The surface this binder covers is mostly helical, with aromatic and aliphatic side chains at one end and polar and charged ones at the other. It belongs to a Rap1a immunity protein domain-containing protein from Gammaproteobacteria. Every structure and every effect on binding described here is predicted by computation, not measured.

Target sequence: MRTWVLLLLPFLCLGLSGHASARDLNGRYAVFGIGEGSCRDFLEARHGGGAELVLYEQWIAGHISAYNLLLAHTYNLLGDLTPTQLLTRIDAQCTRTPDRPFVQALARVLETLYGQRANFSRDAPSGWRQWLKAQQQRKGETEPSRERR

The starting binder is a 92-residue minibinder with three helices: MTEEEYVQMLEEIYDAATPEEKQQLLSDVIAFYEETLRKLRINANDLEQFGDVMTPGAIAALEAETREFEEDARIQARMIEMLRRKMAAESQ

Each round makes replacements in the baseline, the best design so far, and is judged against it.

## Round 1: Asn43Ser

Binder Asn43, in helix 2, hydrogen-bonds to target Gln85 and rests against it. How does Asn43Ser change binding?

Result: It greatly boosts predicted binding and enters the baseline. Serine keeps the hydrogen bond without the packing, and binder Arg38 settles against target Asp80. A smaller polar group may fit more easily here, though the contacts hardly explain so large a gain.

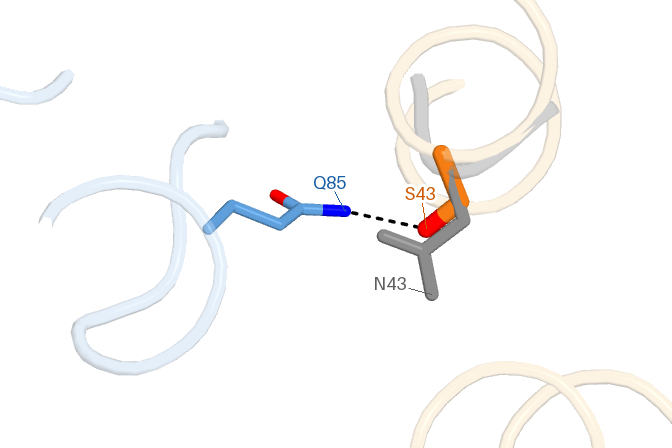
Asn43Ser beside target Gln85, with the old side chain gray, the new one orange and target residues blue. In every panel, a dashed line is a polar contact in that particular model; the text goes by what most predictions agree on, which may be fewer bonds.

## Round 2: Glu65Asn

Binder Glu65, in helix 3, touches and hydrogen-bonds to both target Thr82 and Thr84. How does Glu65Asn alter the interaction?

Result: The modelled interaction is sharply diminished, so glutamate stays. Asparagine retains only the bond to Thr82 and the packing against Thr84. The shorter, neutral amide probably cannot engage both hydroxyls as the carboxylate does.

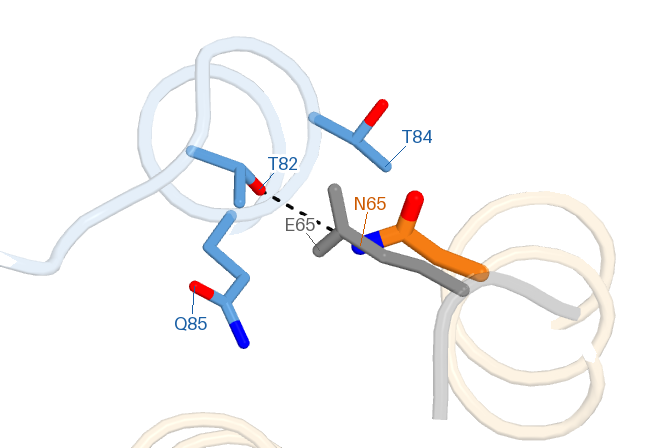
Glu65Asn with target Thr82, Thr84 and Gln85.

## Round 3: Val53Asp

Binder Val53, at the end of helix 2, lies against target Ala92 and has a backbone hydrogen bond with Thr95. Does Val53Asp help or hurt?

Result: It helps predicted binding and is carried forward. Aspartate keeps both contacts and adds packing and a salt bridge with target Arg96. The likely benefit is a negative charge beside a positive one, which valine cannot offer.

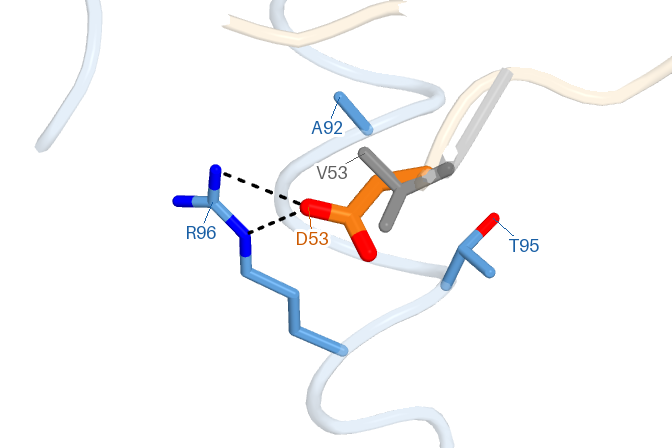
Val53Asp with target Ala92, Thr95 and Arg96.

## Round 4: Ala16Tyr, Lys39His, Thr55Tyr

Binder Ala16, in helix 1, grazes target Lys139. Binder Lys39, in helix 2, touches target Thr82 and has a backbone hydrogen bond with Gln85. Binder Thr55, in a loop, meets target Asp91 through packing and hydrogen bonds. How does binding shift, if at all, with these three replacements?

Result: Computed binding shifts far downward, and all three are dropped. Tyr16 remains peripheral, His39 moves from Thr82 to target Asp80, and Tyr55 leaves Asp91 for target Arg46 and His47. Binder Glu21 also loses its salt bridge with Lys139. Giving up Asp91 may be costly, but no single replacement can be blamed.

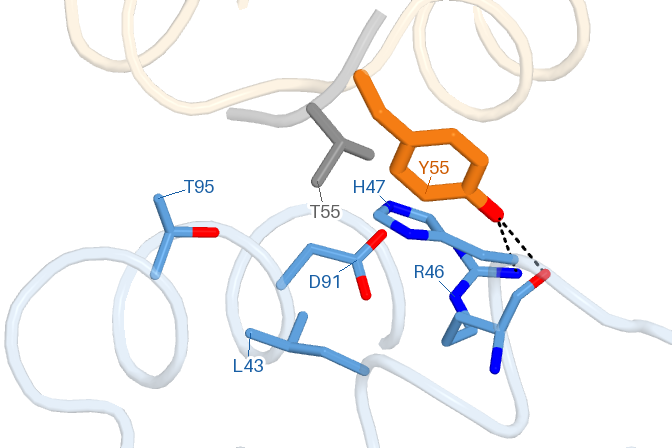
Thr55Tyr with target Leu43, Arg46, His47, Asp91 and Thr95.

## Round 5: Leu10Tyr

Binder Leu10, in helix 1, nestles against target Trp131 and Leu132. Is Leu10Tyr worth pursuing for binding?

Result: No, it is predicted to bind far worse, and leucine stays. Tyrosine finds no lasting contact, the binder shifts on the target, and binder Tyr6 loses target Trp128 and Arg129. The ring is probably too bulky for this hydrophobic space.

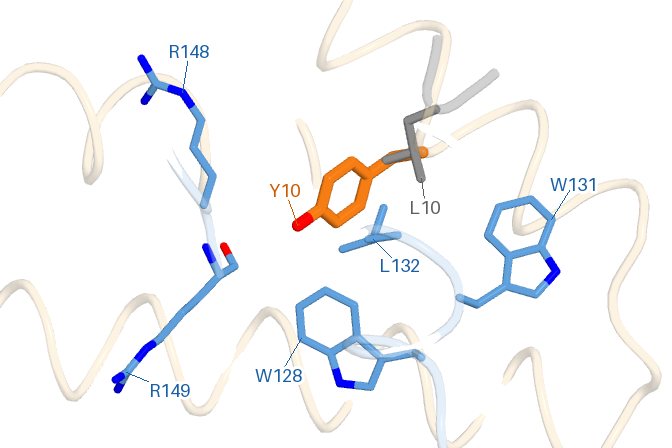
Leu10Tyr with target Trp128, Trp131, Leu132, Arg148 and Arg149.

## Round 6: Glu21Tyr, Asp28Glu, Phe32His

In binder helix 2, Glu21 pairs with target Lys139, Asp28 hydrogen-bonds to target Trp131, and Phe32 covers target Ala124, Gly127, Trp128 and Trp131. What do these replacements do to binding?

Result: They leave predicted binding about as it is and are not kept. Tyr21 trades the salt bridge for a hydrogen bond to target Gln135. Glu28 still bonds to Trp131 but nears the like-charged target Asp123, while His32 touches only the tryptophans. Retaining the tryptophan contacts at 28 and 32 may be enough.

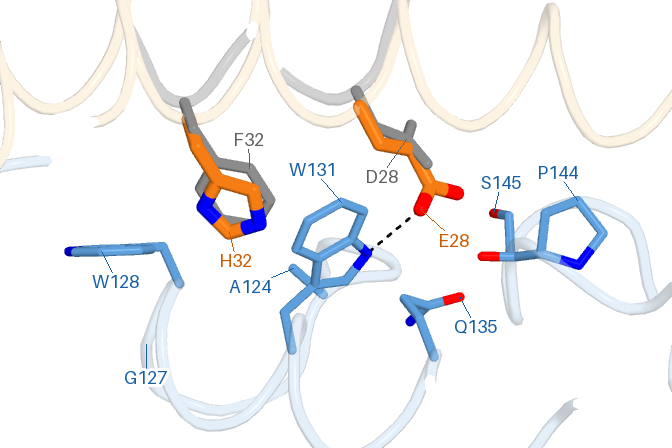
Phe32His and Asp28Glu with target Ala124, Gly127, Trp128, Trp131 and Gln135.

## Round 7: Glu35Asp, Lys39Arg, Ile75Val

Binder Glu35, in helix 2, pairs with target Arg122 but lies near the negative Asp80. Binder Lys39 contacts target Thr82 and Gln85, and binder Ile75, in helix 3, touches target Trp128. How do these replacements alter the interaction?

Result: The computed interaction is essentially unaltered, and the baseline stands. Asp35 keeps the salt bridge while clearing Asp80, Arg39 adds a hydrogen bond to the Asp80 backbone, and Val75 still meets Trp128. Small losses elsewhere, including binder Gln76 against Trp128, may offset the gains.

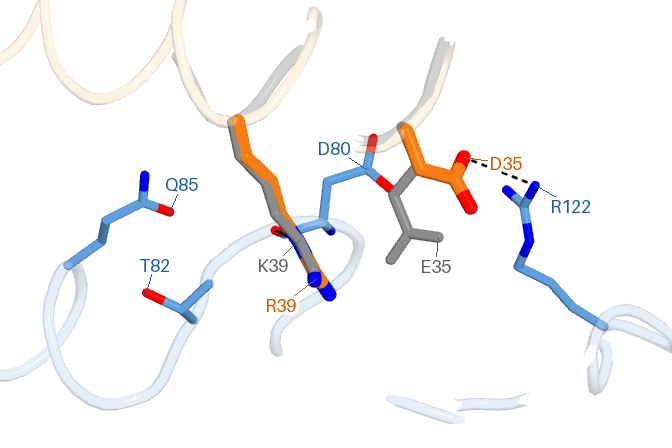
Lys39Arg and Glu35Asp with target Asp80, Thr82, Gln85 and Arg122.

## Round 8: Arg38Glu

Binder Arg38, in helix 2, leans on target Asp80 and forms a salt bridge with it. Does Arg38Glu help or hurt?

Result: It hurts predicted binding, so arginine stays. Glutamate still touches Asp80, but now two carboxylates face each other. Turning attraction into repulsion is the likely cost.

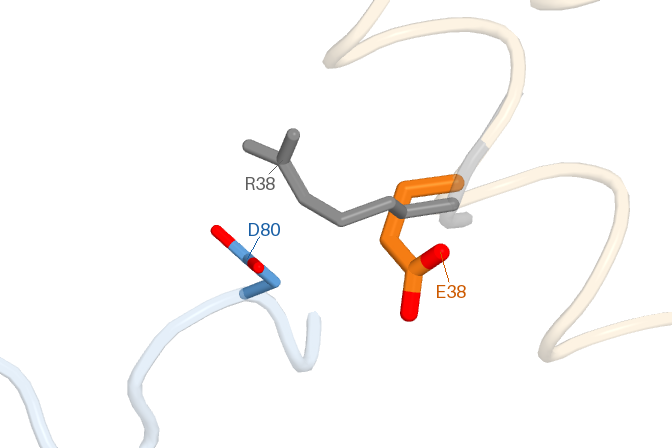
Arg38Glu beside target Asp80.

## Round 9: Ala58Asn

Binder Ala58, early in helix 3, sits against target Thr88 and Asp91. Which way, if any, does binding shift with Ala58Asn?

Result: It shifts downward in the prediction, and alanine stays. Asparagine hydrogen-bonds to target Arg46 and Asp91, but binder Thr55 loses its packing and backbone hydrogen bond with Asp91. The larger side chain seems to make its bonds at its neighbour's expense.

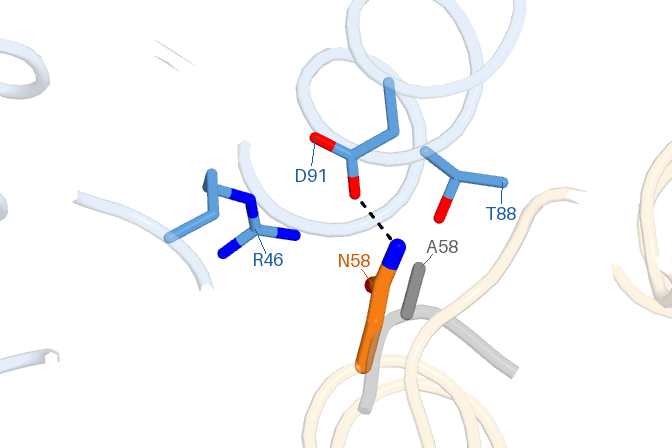
Ala58Asn with target Arg46, Thr88 and Asp91.

## Round 10: Glu35Arg

Binder Glu35 lies between an opposite charge, target Arg122, and a like charge, target Asp80. Is Glu35Arg worth pursuing?

Result: Not for predicted binding, which is about unchanged, so the baseline stands. Arginine rests on target Pro125. The salt bridge and the repulsion disappear together, and their effects may cancel.

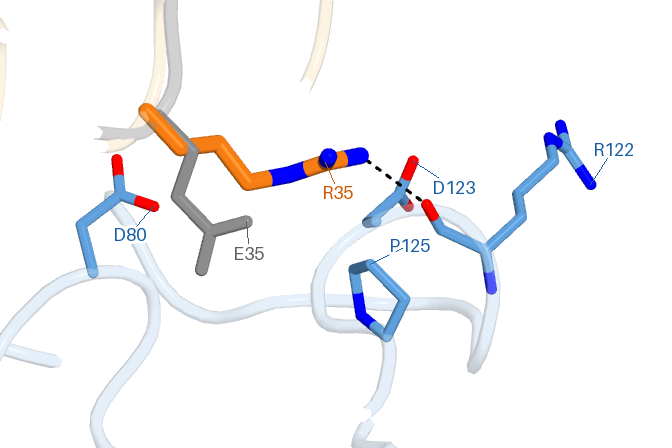
Glu35Arg with target Asp80, Arg122, Asp123 and Pro125.

## Round 11: Glu35Arg, Lys39Arg, Gly57Pro

Binder Glu35 pairs with target Arg122, and binder Lys39 meets target Thr82 and Gln85. Binder Gly57, at the start of helix 3, has no regular target contact. How does this combination change binding?

Result: It boosts predicted binding, and all three join the baseline. Arg35 only brushes target Asp80, while Arg39 keeps lysine's contacts and adds packing on Asp80 and a hydrogen bond to its backbone. Pro57 skims target Arg46 and His47, and may stiffen the start of its helix. Each arginine has appeared in a neutral round, but proline is untested alone, so the credit belongs to the set.

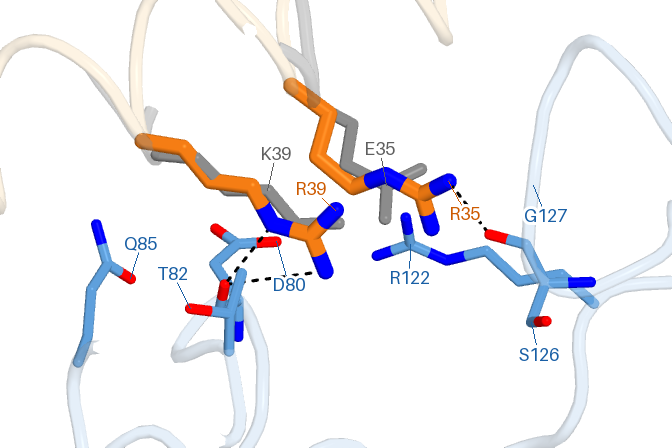
Lys39Arg and Glu35Arg with target Asp80, Thr82, Gln85, Arg122, Ser126 and Gly127.

## Round 12: Glu71Asp

Binder Glu71, in helix 3, only just reaches target Arg129. How does Glu71Asp alter the interaction?

Result: The modelled interaction is much the same, and glutamate stays. The shorter aspartate has no consistent target contact, suggesting that this marginal one contributes little.

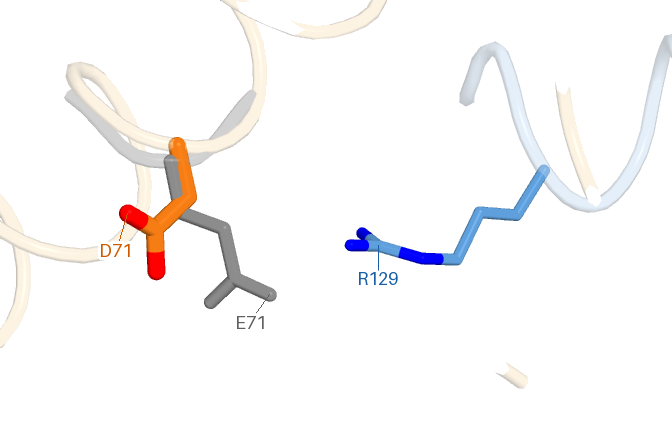
Glu71Asp near target Arg129.

## Round 13: Tyr6Phe

Binder Tyr6, in helix 1, lies against target Trp128, Arg129 and Leu132 and hydrogen-bonds to Arg129. Does Tyr6Phe help or hurt?

Result: Neither, according to the prediction, and tyrosine stays. Phenylalanine keeps all the packing without the hydrogen bond, so the hydroxyl appears dispensable.

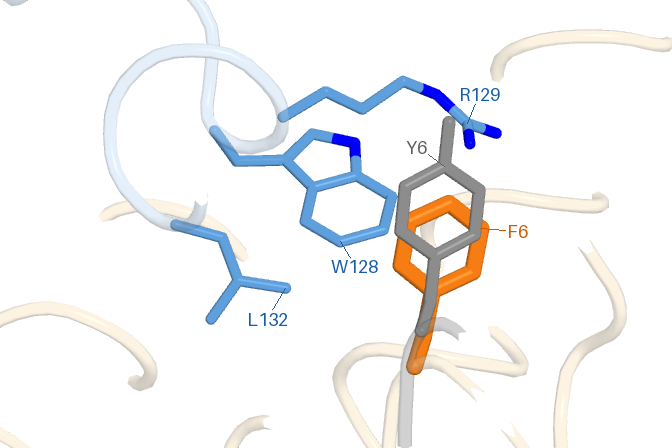
Tyr6Phe with target Trp128, Arg129 and Leu132.

## Round 14: Tyr6Leu, Arg35Ala, Arg38His

Binder Tyr6 spans target Trp128, Arg129 and Leu132. Binder Arg35 grazes target Asp80, with which binder Arg38 forms a salt bridge. How does binding shift, if at all, with these replacements?

Result: Predicted binding hardly shifts, and none is kept. Leu6 touches only Leu132, Ala35 meets target Pro125, and His38 hydrogen-bonds to Asp80. Binder Arg39 takes over the salt bridge, which may compensate for losing Arg38.

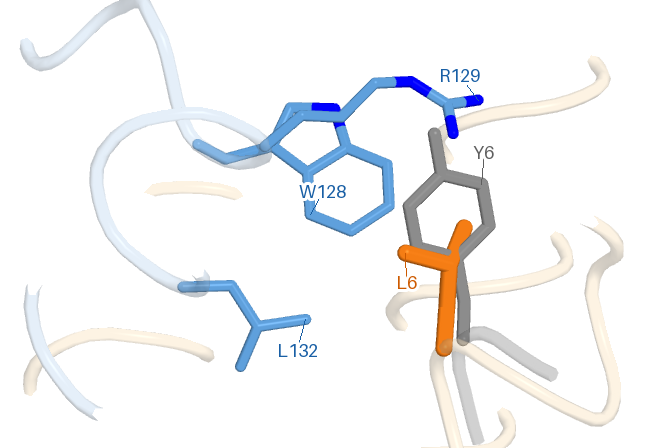
Tyr6Leu with target Trp128, Arg129 and Leu132.

## Round 15: Tyr6Trp

Binder Tyr6 again starts against target Trp128, Arg129 and Leu132. Is Tyr6Trp worth pursuing?

Result: Not for binding, which is computed to be about the same, so tyrosine remains. Tryptophan keeps that packing and reaches target Lys133, but loses the Arg129 hydrogen bond. At target Trp131, binder Leu10 loses its packing and Asp28 its hydrogen bond. Position 6 seems to accept hydrophobic side chains of several sizes without rewarding bulk.

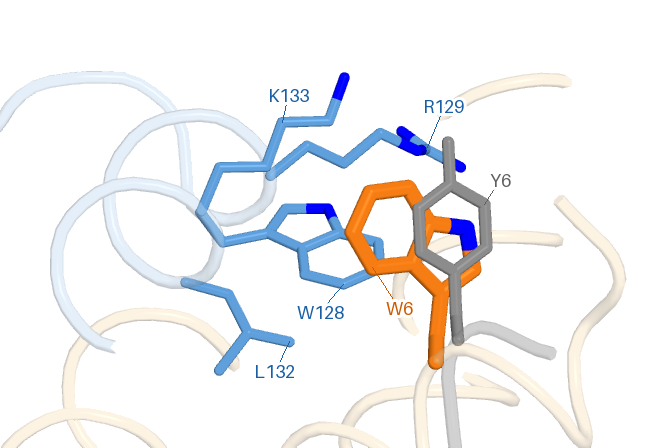
Tyr6Trp with target Trp128, Arg129, Leu132 and Lys133.

## Round 16: Ala58Leu

In the current baseline, binder Ala58 touches target Asp91. What does Ala58Leu do to binding?

Result: It erodes predicted binding, and alanine stays. Leucine reaches target Arg46, Leu87, Thr88 and Asp91, yet binder Thr55 again loses its backbone bond with Asp91. Binder Asp46 and Asp53 also stop packing against target Arg89 and Arg96, respectively. As with asparagine, extra size probably unseats nearby contacts.

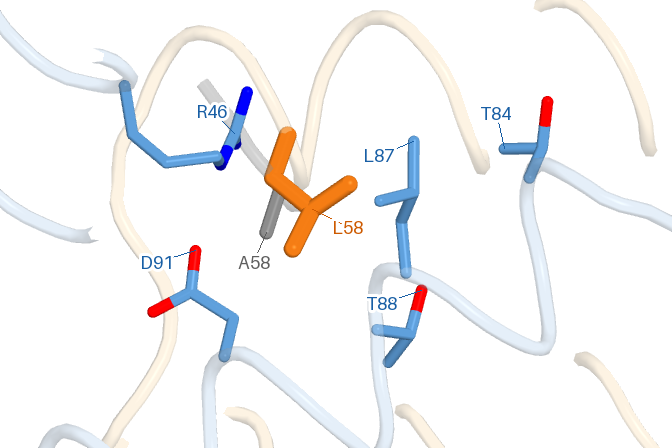
Ala58Leu with target Arg46, Thr84, Leu87, Thr88 and Asp91.

## Round 17: Ser43Asn, Asp46Glu, Asp53Ala

Along binder helix 2, Ser43 hydrogen-bonds to target Gln85 and Asp46 pairs with target Arg89. Binder Asp53 pairs with target Arg96 and contacts Ala92 and Thr95. How do these replacements alter the interaction?

Result: The predicted interaction is greatly diminished, and none is kept. Asn43 still bonds to Gln85, Glu46 leaves Arg89 for Gln85, and Ala53 loses touch with the target. The binder shifts, and its Arg39 lets go of target Thr82, Gln85 and the Asp80 backbone. Undoing two earlier gains and breaking both salt bridges plausibly explains the fall, though the individual shares are unknown.

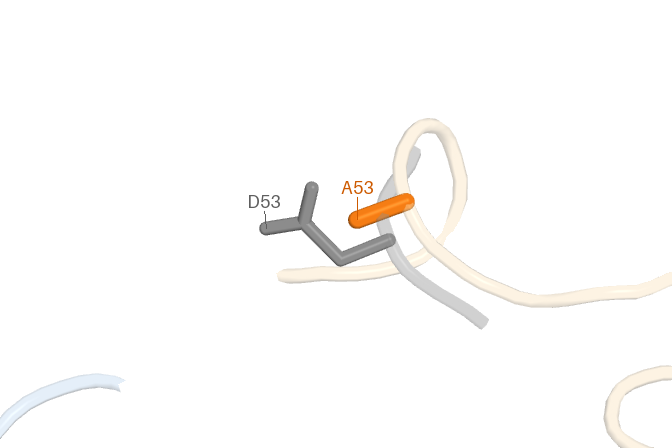
Asp53Ala, with the earlier binder laid onto the new pose and no target residue close enough to draw.

## The best design

The best design comes from round 11 and carries Glu35Arg, Lys39Arg, Asn43Ser, Val53Asp and Gly57Pro. It is predicted to bind far better than the starting binder, with a confidently modelled interface.

Final sequence: MTEEEYVQMLEEIYDAATPEEKQQLLSDVIAFYERTLRRLRISANDLEQFGDDMTPPAIAALEAETREFEEDARIQARMIEMLRRKMAAESQ

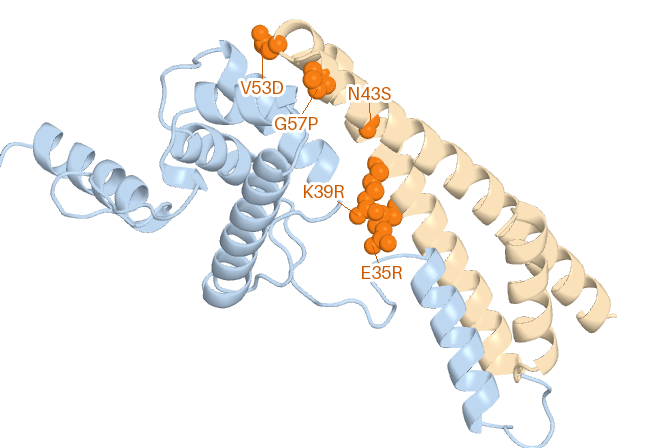
The whole final complex, with the target pale blue, the binder pale orange and the side chains that differ from the start as orange spheres.

## What this target wants

At target Trp128, Trp131 and Leu132, the predictions favor close hydrophobic packing. Binder position 10 prefers leucine to tyrosine, whereas position 6 accepts several hydrophobic shapes. Binder Met9, Ile13, Leu25, Val29 and Met79 also line this patch, though they are untested.

Along the polar stretch, the predictions favor matched charges and well-sized hydrogen-bonding groups. That means serine at binder 43 for target Gln85, glutamate at 65 for target Thr82 and Thr84, and aspartate at 53 for target Arg96. Binder Asp46 pairs with target Arg89, but is never varied alone. Target Asp80 suits a positive partner at binder 38 or 39, and Arg35, Arg39 and Pro57 are supported as a set. Near target Asp91, a small alanine at binder 58 appears to leave Thr55 room to bond.

The predictions disfavor an acid at binder 38, a shorter amide at 65, a bulky ring at 10 and larger side chains at 58, even when they add contacts of their own.